# Fitting a minibinder to a DUF1474 family protein

How does a small protein cover a helical surface where oily side chains lie among amides, hydroxyls and charges? It has to shield the former from water while leaving the latter either solvated or paired. That is the problem posed by our target, a DUF1474 family protein from *Macrococcus bohemicus*.

Target sequence: MNIKFEVDSIQAEFDFILGKLNRLKDGSKDFEDEYFSENYIPTSKDIEKFKYEYSHAKRMIESHNELLEKYLGEIKELNTKLSIINKTLWDKEKTDAPNSPKLTDASVQEE

The starting binder, 84 residues long: SFDDDEILTLEEIEELIAEAAEEVENGADKDETIKFLVKIANKTFKYLLDVIENPDDEDSDEKIDEAIALIPAIFKLLLKAFDQ

Predicted starting complex, target first:
């Protein structure tokens, strides 16, 4: 296992997920601003208007939830990779093998 | 031996990051510093996932934002440690 390469990959993937999370956050803020103006108590006419927009608002919430579940799954996959790397590093120390990553020839004797 | 799958607090994670940053700055044992930082990263991801999956905490949004900010900082230290 090339630990540096795996760490670089996880960092790059996490940075990409952050970009997607920021866009999701902006969309949620836009939805809140559109439908839930601060300090306004809706009238019955405002409620009637929302009935016409309900289907659109529902689709926005559903899309938001689907994307959130997807990005959560991607973060969980990164955590699994980190857990494997962490276990590899600590199990290697427990066996006290002289083949540290620093010696660099670990894969040269591939059969 | 290793810690279990214990969920650390943000304060505990921040203290570990500060300790690791000193090890990177001082040019301490490179291999030990990398192991330490990988463990901190793993603990921080577990914290983030735990807060996301258990959003009943009244300050969950703040905790999520803080954990998200810590993860890039840990990777920056890791990359610096690799370049020693």
């Amino acid at each position: 296992m090339n630990i540096k390469f795996e760490v670089d990959s996880i960092q790059a993937e996490f940075d990409f997920i952050l970009g997607k999370l920021n866009r999701l956050k902006d969309g949620s803020k836009d939805f809140e601003d559109e439908y839930f103006s601060e300090n306004y108590i809706p009238t019955s006419k405002d409620i009637e208007k929302f009935k016409y927009e309900y289907s659109h608002a529902k689709r926005m919430i559903e899309s938001h939830n689907e994307l959130l579940e997807k990005y959560l799954g991607e973060i969980k996959e990164l955590n699994t990779k980190l857990s494997i790397i962490n276990k590899t590093l600590w199990d290697k120390e427990k066996t006290d093998a002289p083949n540290s990553p620093k010696l660099t020839d670990a894969s040269v004797q591939e059969e | 031996s290793f810690d279990d799958d214990e969920i650390l607090t943000l304060e505990e994670i921040e203290e570990l990051i500060a300790e690791a940053a000193e090890e990177v700055e001082n040019g301490a044992d490179k291999d030990e510093t990398i192991k330490f930082l990988v463990k901190i990263a793993n603990k921080t991801f577990k914290y983030l996932l735990d807060v996301i999956e258990n959003p009943d905490d009244e300050d969950s949004d703040e905790k999520i934002d803080e954990a998200i900010a810590l993860i890039p900082a840990i990777f920056k230290l890791l990359l610096k440690a690799f370049d020693q």

All structures and binding effects here come from computation, not measurement. Each variant is built on the current lead and compared with it, and substitutions always refer to the binder.

## Along the binder's second helix

What does N42Q/L48F/A81V do to the starting design? The modelled interface deteriorates sharply. Asn42 hydrogen-bonds to target Asn79 and Ser83, whereas Gln42 here keeps only the Ser83 bond. Phe48 settles against target Ile75, Val81 finds no steady partner, and some packing is lost elsewhere. No single substitution can be blamed, and the starting design stays.

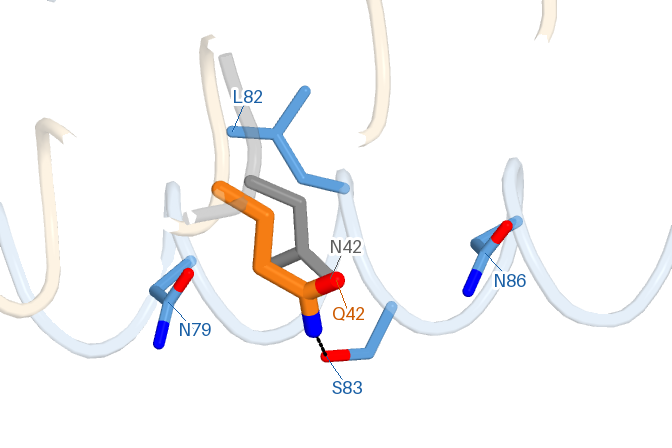
N42Q, old side chain gray and new orange, with target Asn79, Leu82, Ser83 and Asn86 in blue. Here and below, any dashes link polar atoms that lie close in one sampled model; some don't hold up in repeat predictions, and the text doesn't count them.

How does A41L fare on its own? It comes out ahead in the prediction and becomes the current lead. Both side chains touch target Leu82, but the larger leucine probably covers it more fully, outweighing some packing lost elsewhere.

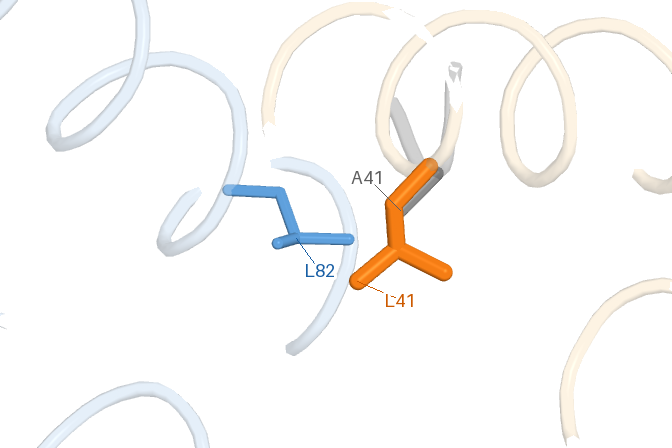
A41L beside target Leu82.

What if we add D31Y/K35R/N42Q? The calculation favors it, and all three carry forward. Asp31 has no steady partner, while Tyr31 lies against target Lys92 and Glu93 and hydrogen-bonds to Asp96. Arg35 preserves the lysine's salt bridge to target Glu93. Gln42 now bonds to both Ser83 and the Asn79 backbone on the target. N42Q has thus accompanied both a loss and a gain, leaving its own effect unresolved.

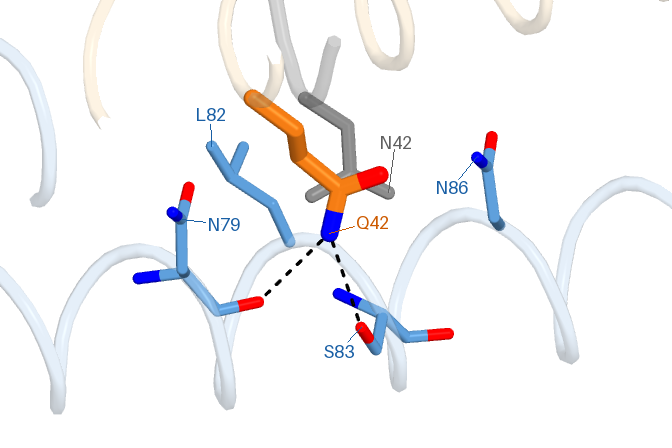
N42Q with target Asn79, Leu82, Ser83 and Asn86.

## The hydrophobic face of the second and third helices

Where does V38I/F45G/F82L land? Far behind the current lead in the prediction. Phe45 nestles among target Phe14, Ile75, Leu78, Asn79 and Leu82, whereas glycine only grazes Ile75. Ile38 gains target Ile85, and binder Leu82 retains only target Val7. Losing the Phe45 ring is a likely cause, especially as glycine also tends to loosen helices.

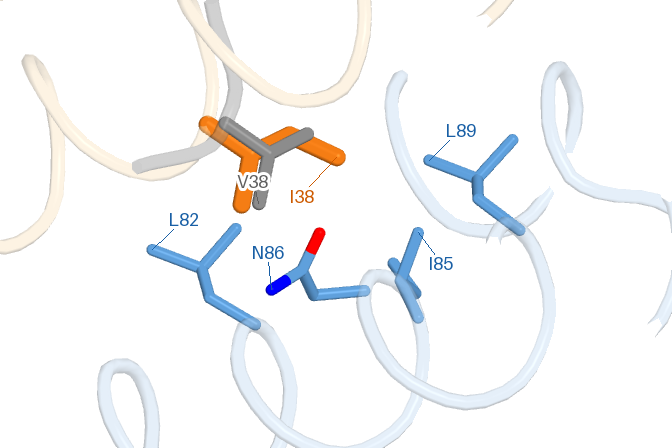
V38I with target Leu82, Ile85, Asn86 and Leu89.

And F45E/I68L/F75M? It is strongly disfavored by the calculation, which cannot place the binder reliably. The original side chains all meet hydrophobic target residues, including Leu18 for Ile68, and Val7 and Ile10 for Phe75. Burying a carboxylate at position 45 is plausibly the costliest change.

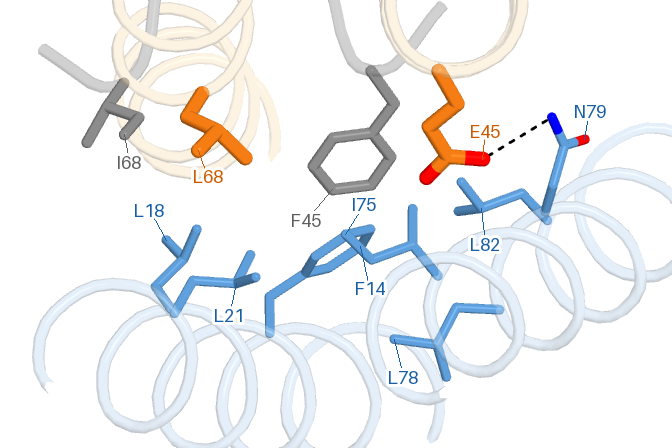
F45E and I68L with target residues including Phe14, Leu18 and Ile75.

What follows from V38L/I52H/F82D? The variant is predicted to bind much more weakly, and its geometry is uncertain. In the current lead, Val38 touches target Leu82, Ile52 meets target Leu72, and Phe82 covers target Ile3, Lys4 and Val7. A short, charged aspartate seems poorly suited to replace that ring.

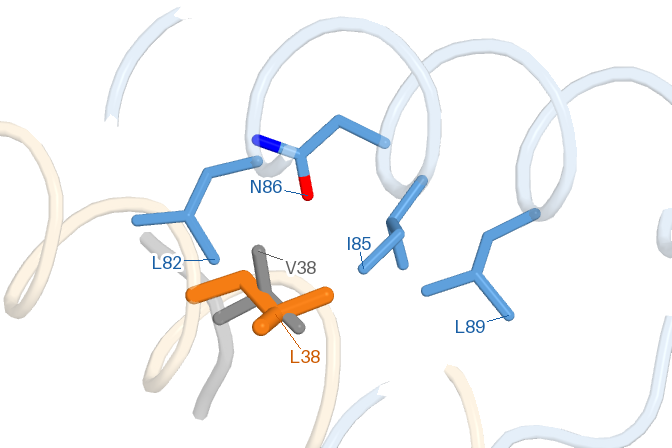
V38L with target Leu82, Ile85, Asn86 and Leu89.

How about E32K/L49I/F82L? The modelled interface improves, giving a new current lead. Binder Leu82 here keeps the phenylalanine's partners, and binder Leu79 gains target Val7. Ile49 holds target Ile75 and Lys76 but releases Leu72. Lys32 has no steady contact, though its charge may suit nearby target Glu93. These contacts do not single out a cause.

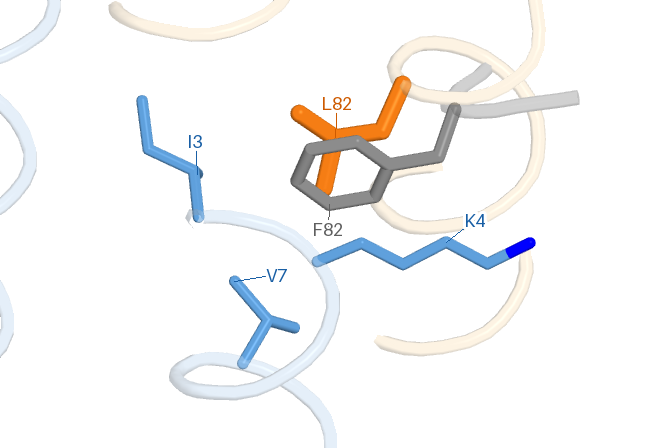
F82L with target Ile3, Lys4 and Val7.

## Polar contacts and the interface margins

Does R35H change anything? The prediction is essentially level, so arginine stays. Histidine gives up the salt bridge to target Glu93 and contact with Leu89, but remains against Trp90 and hydrogen-bonds to Asn86, which may compensate.

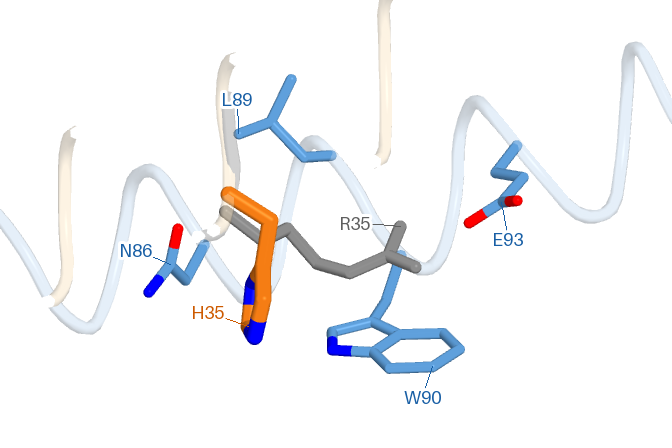
R35H with target Asn86, Leu89, Trp90 and Glu93.

What happens with R35Q/F75H/L82W? It is predicted to destabilize the complex greatly. Gln35 retains only target Leu89. His75 trades target Val7 and Ile10 for a hydrogen bond to Asp8, and Trp82 also loses Val7. Since R35H sheds the salt bridge without evident cost, lost packing is the likelier explanation.

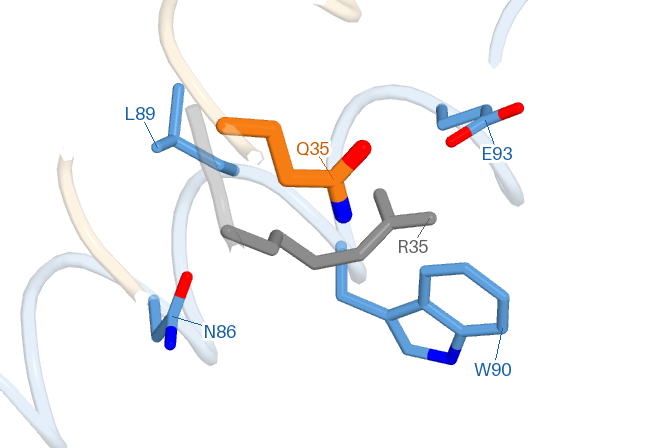
R35Q with target Asn86, Leu89, Trp90 and Glu93.

How does the calculation treat Q42L/L48K/L79R? It disfavors the variant heavily and finds no dependable arrangement. Leucine cannot make the side-chain hydrogen bonds of Gln42. Charges also replace binder Leu48, against target Phe14, and binder Leu79, against target Lys4 and Val7. Any of these could contribute.

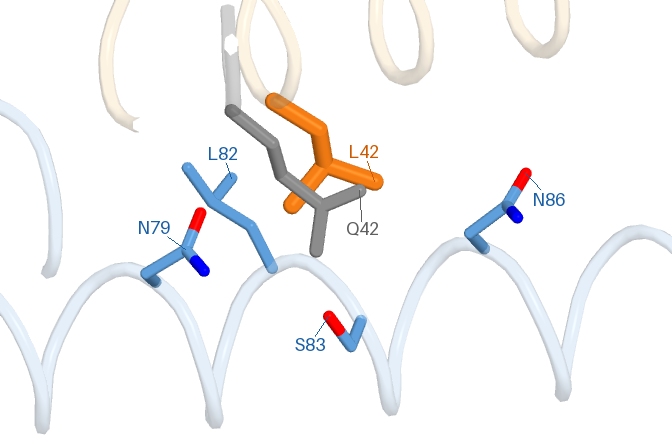
Q42L with target Asn79, Leu82, Ser83 and Asn86.

What does one added hydroxyl, F75Y, do? Predicted binding hardly moves, and Phe75 is retained. Tyrosine keeps target Gln11 but loses Val7 and Ile10, so the contacts alone do not explain the tie.

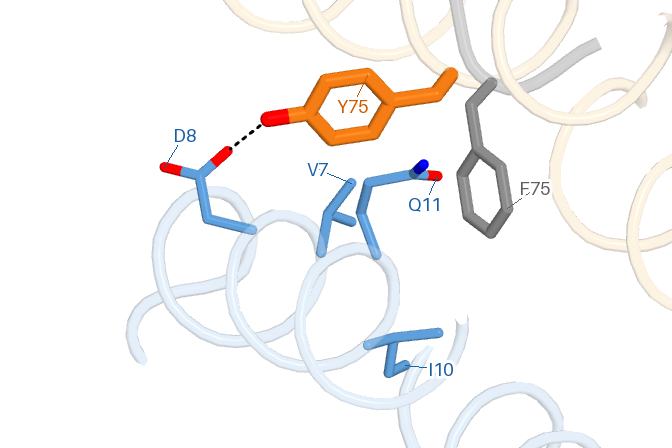
F75Y with target Val7, Asp8, Ile10 and Gln11.

What if Y31D restores the original aspartate? The calculation has no clear preference, and Tyr31 stays. Aspartate loses the hydrogen bond to target Asp96 and merely brushes Leu89. The tyrosine's contacts apparently add little, perhaps because water competes for these polar groups.

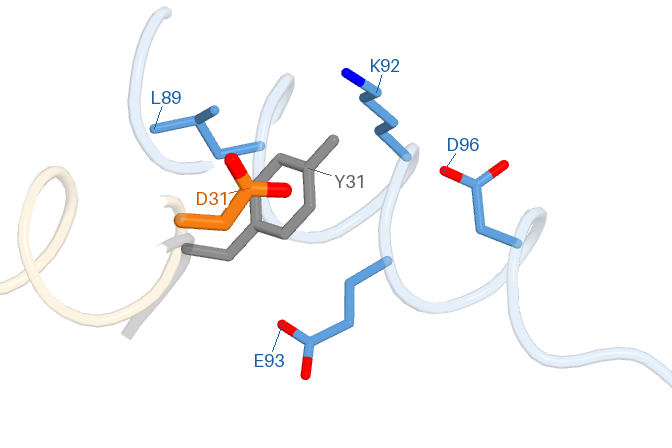
Y31D with target Leu89, Lys92, Glu93 and Asp96.

And a positive charge through I52K? The modelled interface is about as good, so the current lead is unchanged. Lysine keeps target Leu72 and exchanges target Leu68 for Leu21. Its methylene chain may stand in for isoleucine while the charge reaches water.

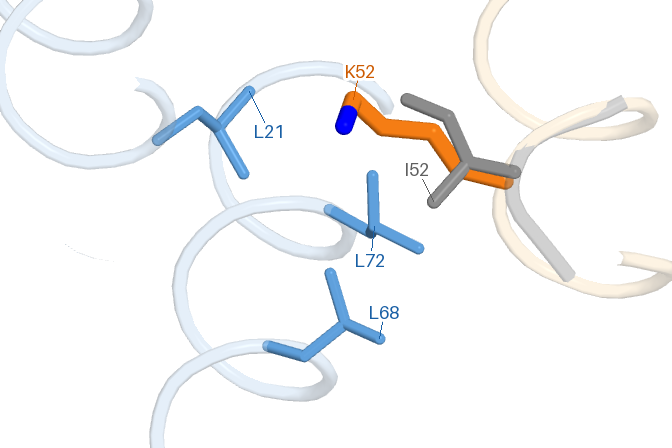
I52K with target Leu21, Leu68 and Leu72.

## Around the target's Phe14 and Val7

What comes of F45E/F75Y/L78Y? Much weaker binding is predicted, with no trustworthy placement of the binder. F75Y alone is tolerated, so suspicion falls on the charge replacing Phe45, or on the bulkier tyrosine where binder Leu78 meets target Val7.

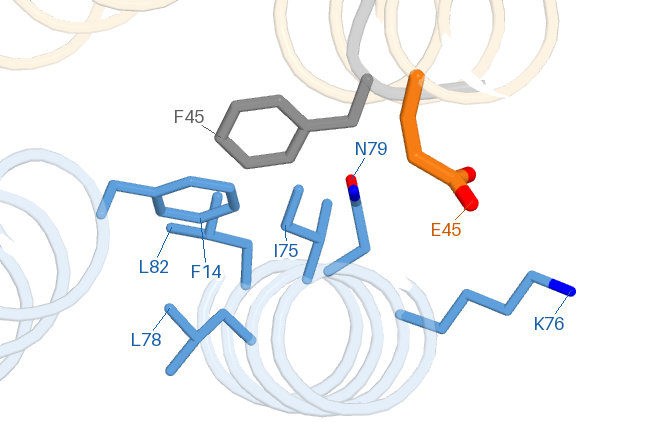
F45E with target residues including Phe14, Ile75, Leu78 and Leu82.

Where does L41F/Q42A/I49F stand? It comes out far behind in the prediction, and its contacts cannot be assigned with confidence. Alanine removes the amide that bonds to target Asn79 and Ser83. The rings at binder positions 41 and 49 may also crowd target Leu82 and Ile75, respectively.

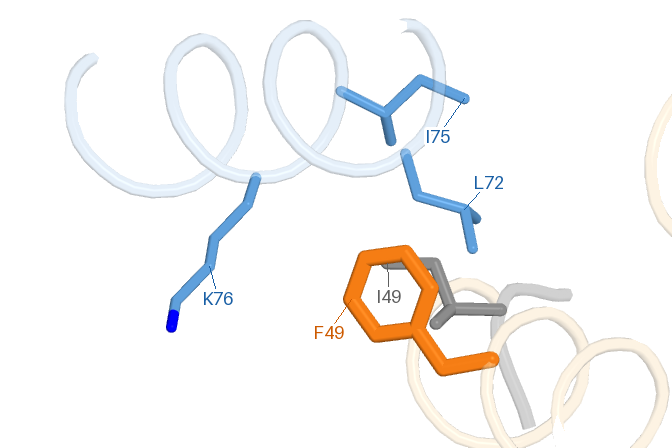
I49F with target Leu72, Ile75 and Lys76.

What about F45N/F75T/L82N? The modelled interface deteriorates severely. Asn45 hydrogen-bonds to target Asn79 but no longer reaches target Leu78 or Leu82. Thr75 keeps only target Gln11, and Asn82 only target Ile3. The new contacts, including a salt bridge from binder Asp65 to target Lys25, apparently cannot repay the lost hydrophobic burial.

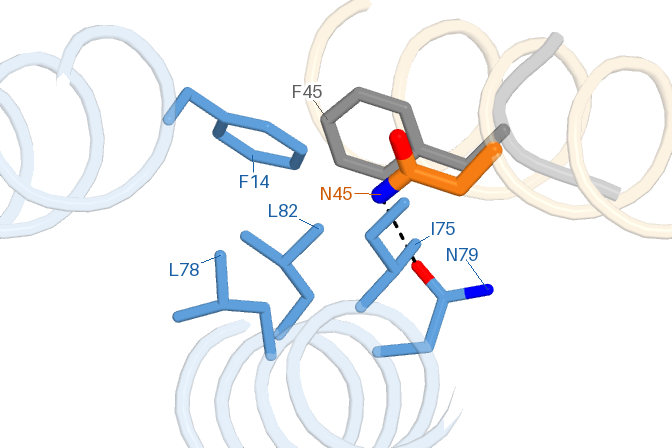
F45N with target Phe14, Ile75, Leu78, Asn79 and Leu82.

How does I52V/F75Y/L78Q compare? It is predicted to destabilize the complex markedly. Val52 loses target Leu68, while Tyr75 gains a hydrogen bond to target Asp8. Gln78 still touches target Val7, but binder Leu79 and Leu82 no longer do. A more polar, less complete cover for Val7 may be responsible.

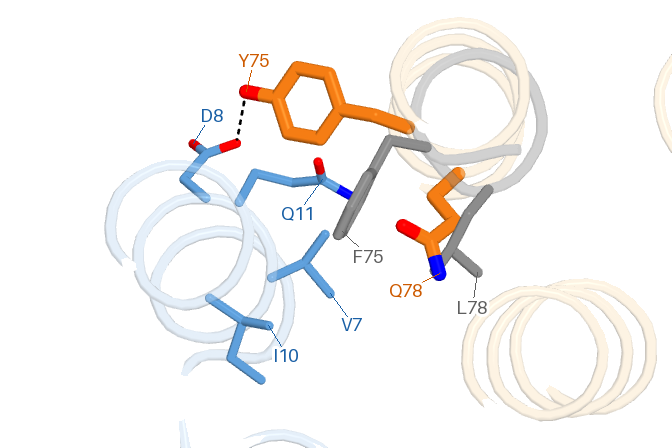
F75Y and L78Q with target Val7, Asp8, Ile10 and Gln11.

## The whole interface

The best design overall carries D31Y/E32K/K35R/A41L/N42Q/L49I/F82L. It is predicted to bind far more tightly than the start, with a confidently modelled interface.

Its sequence: SFDDDEILTLEEIEELIAEAAEEVENGADKYKTIRFLVKILQKTFKYLIDVIENPDDEDSDEKIDEAIALIPAIFKLLLKALDQ

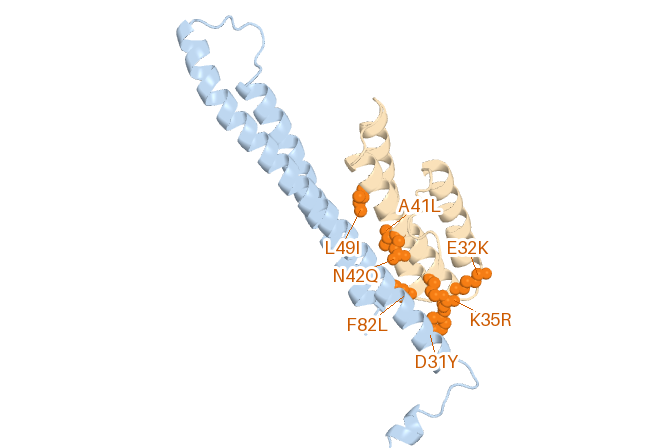
The final complex, target pale blue and binder pale orange, with side chains that differ from the start as orange spheres.

So what does this target want from a binder? The predictions favor a hydrophobic center, with Phe45 among target Phe14, Ile75, Leu78 and Leu82, and leucine over alanine at binder position 41, the only gain traced to a single substitution. Alongside, they favor designs with an amide at position 42 facing target Asn79 and Ser83. Around target Val7, they favor a nonpolar cover of binder leucines at 78, 79 and 82, with phenylalanine or tyrosine at 75.

Binder positions 31, 35 and 52 look more forgiving, accepting aspartate, histidine and lysine, respectively. The features to avoid, inferred from combined substitutions, are glycine or polar residues at 45, loss of the amide at 42, and charged or small polar side chains around target Val7. In these predictions, a new hydrogen bond does not rescue a design that gives up its core hydrophobic packing.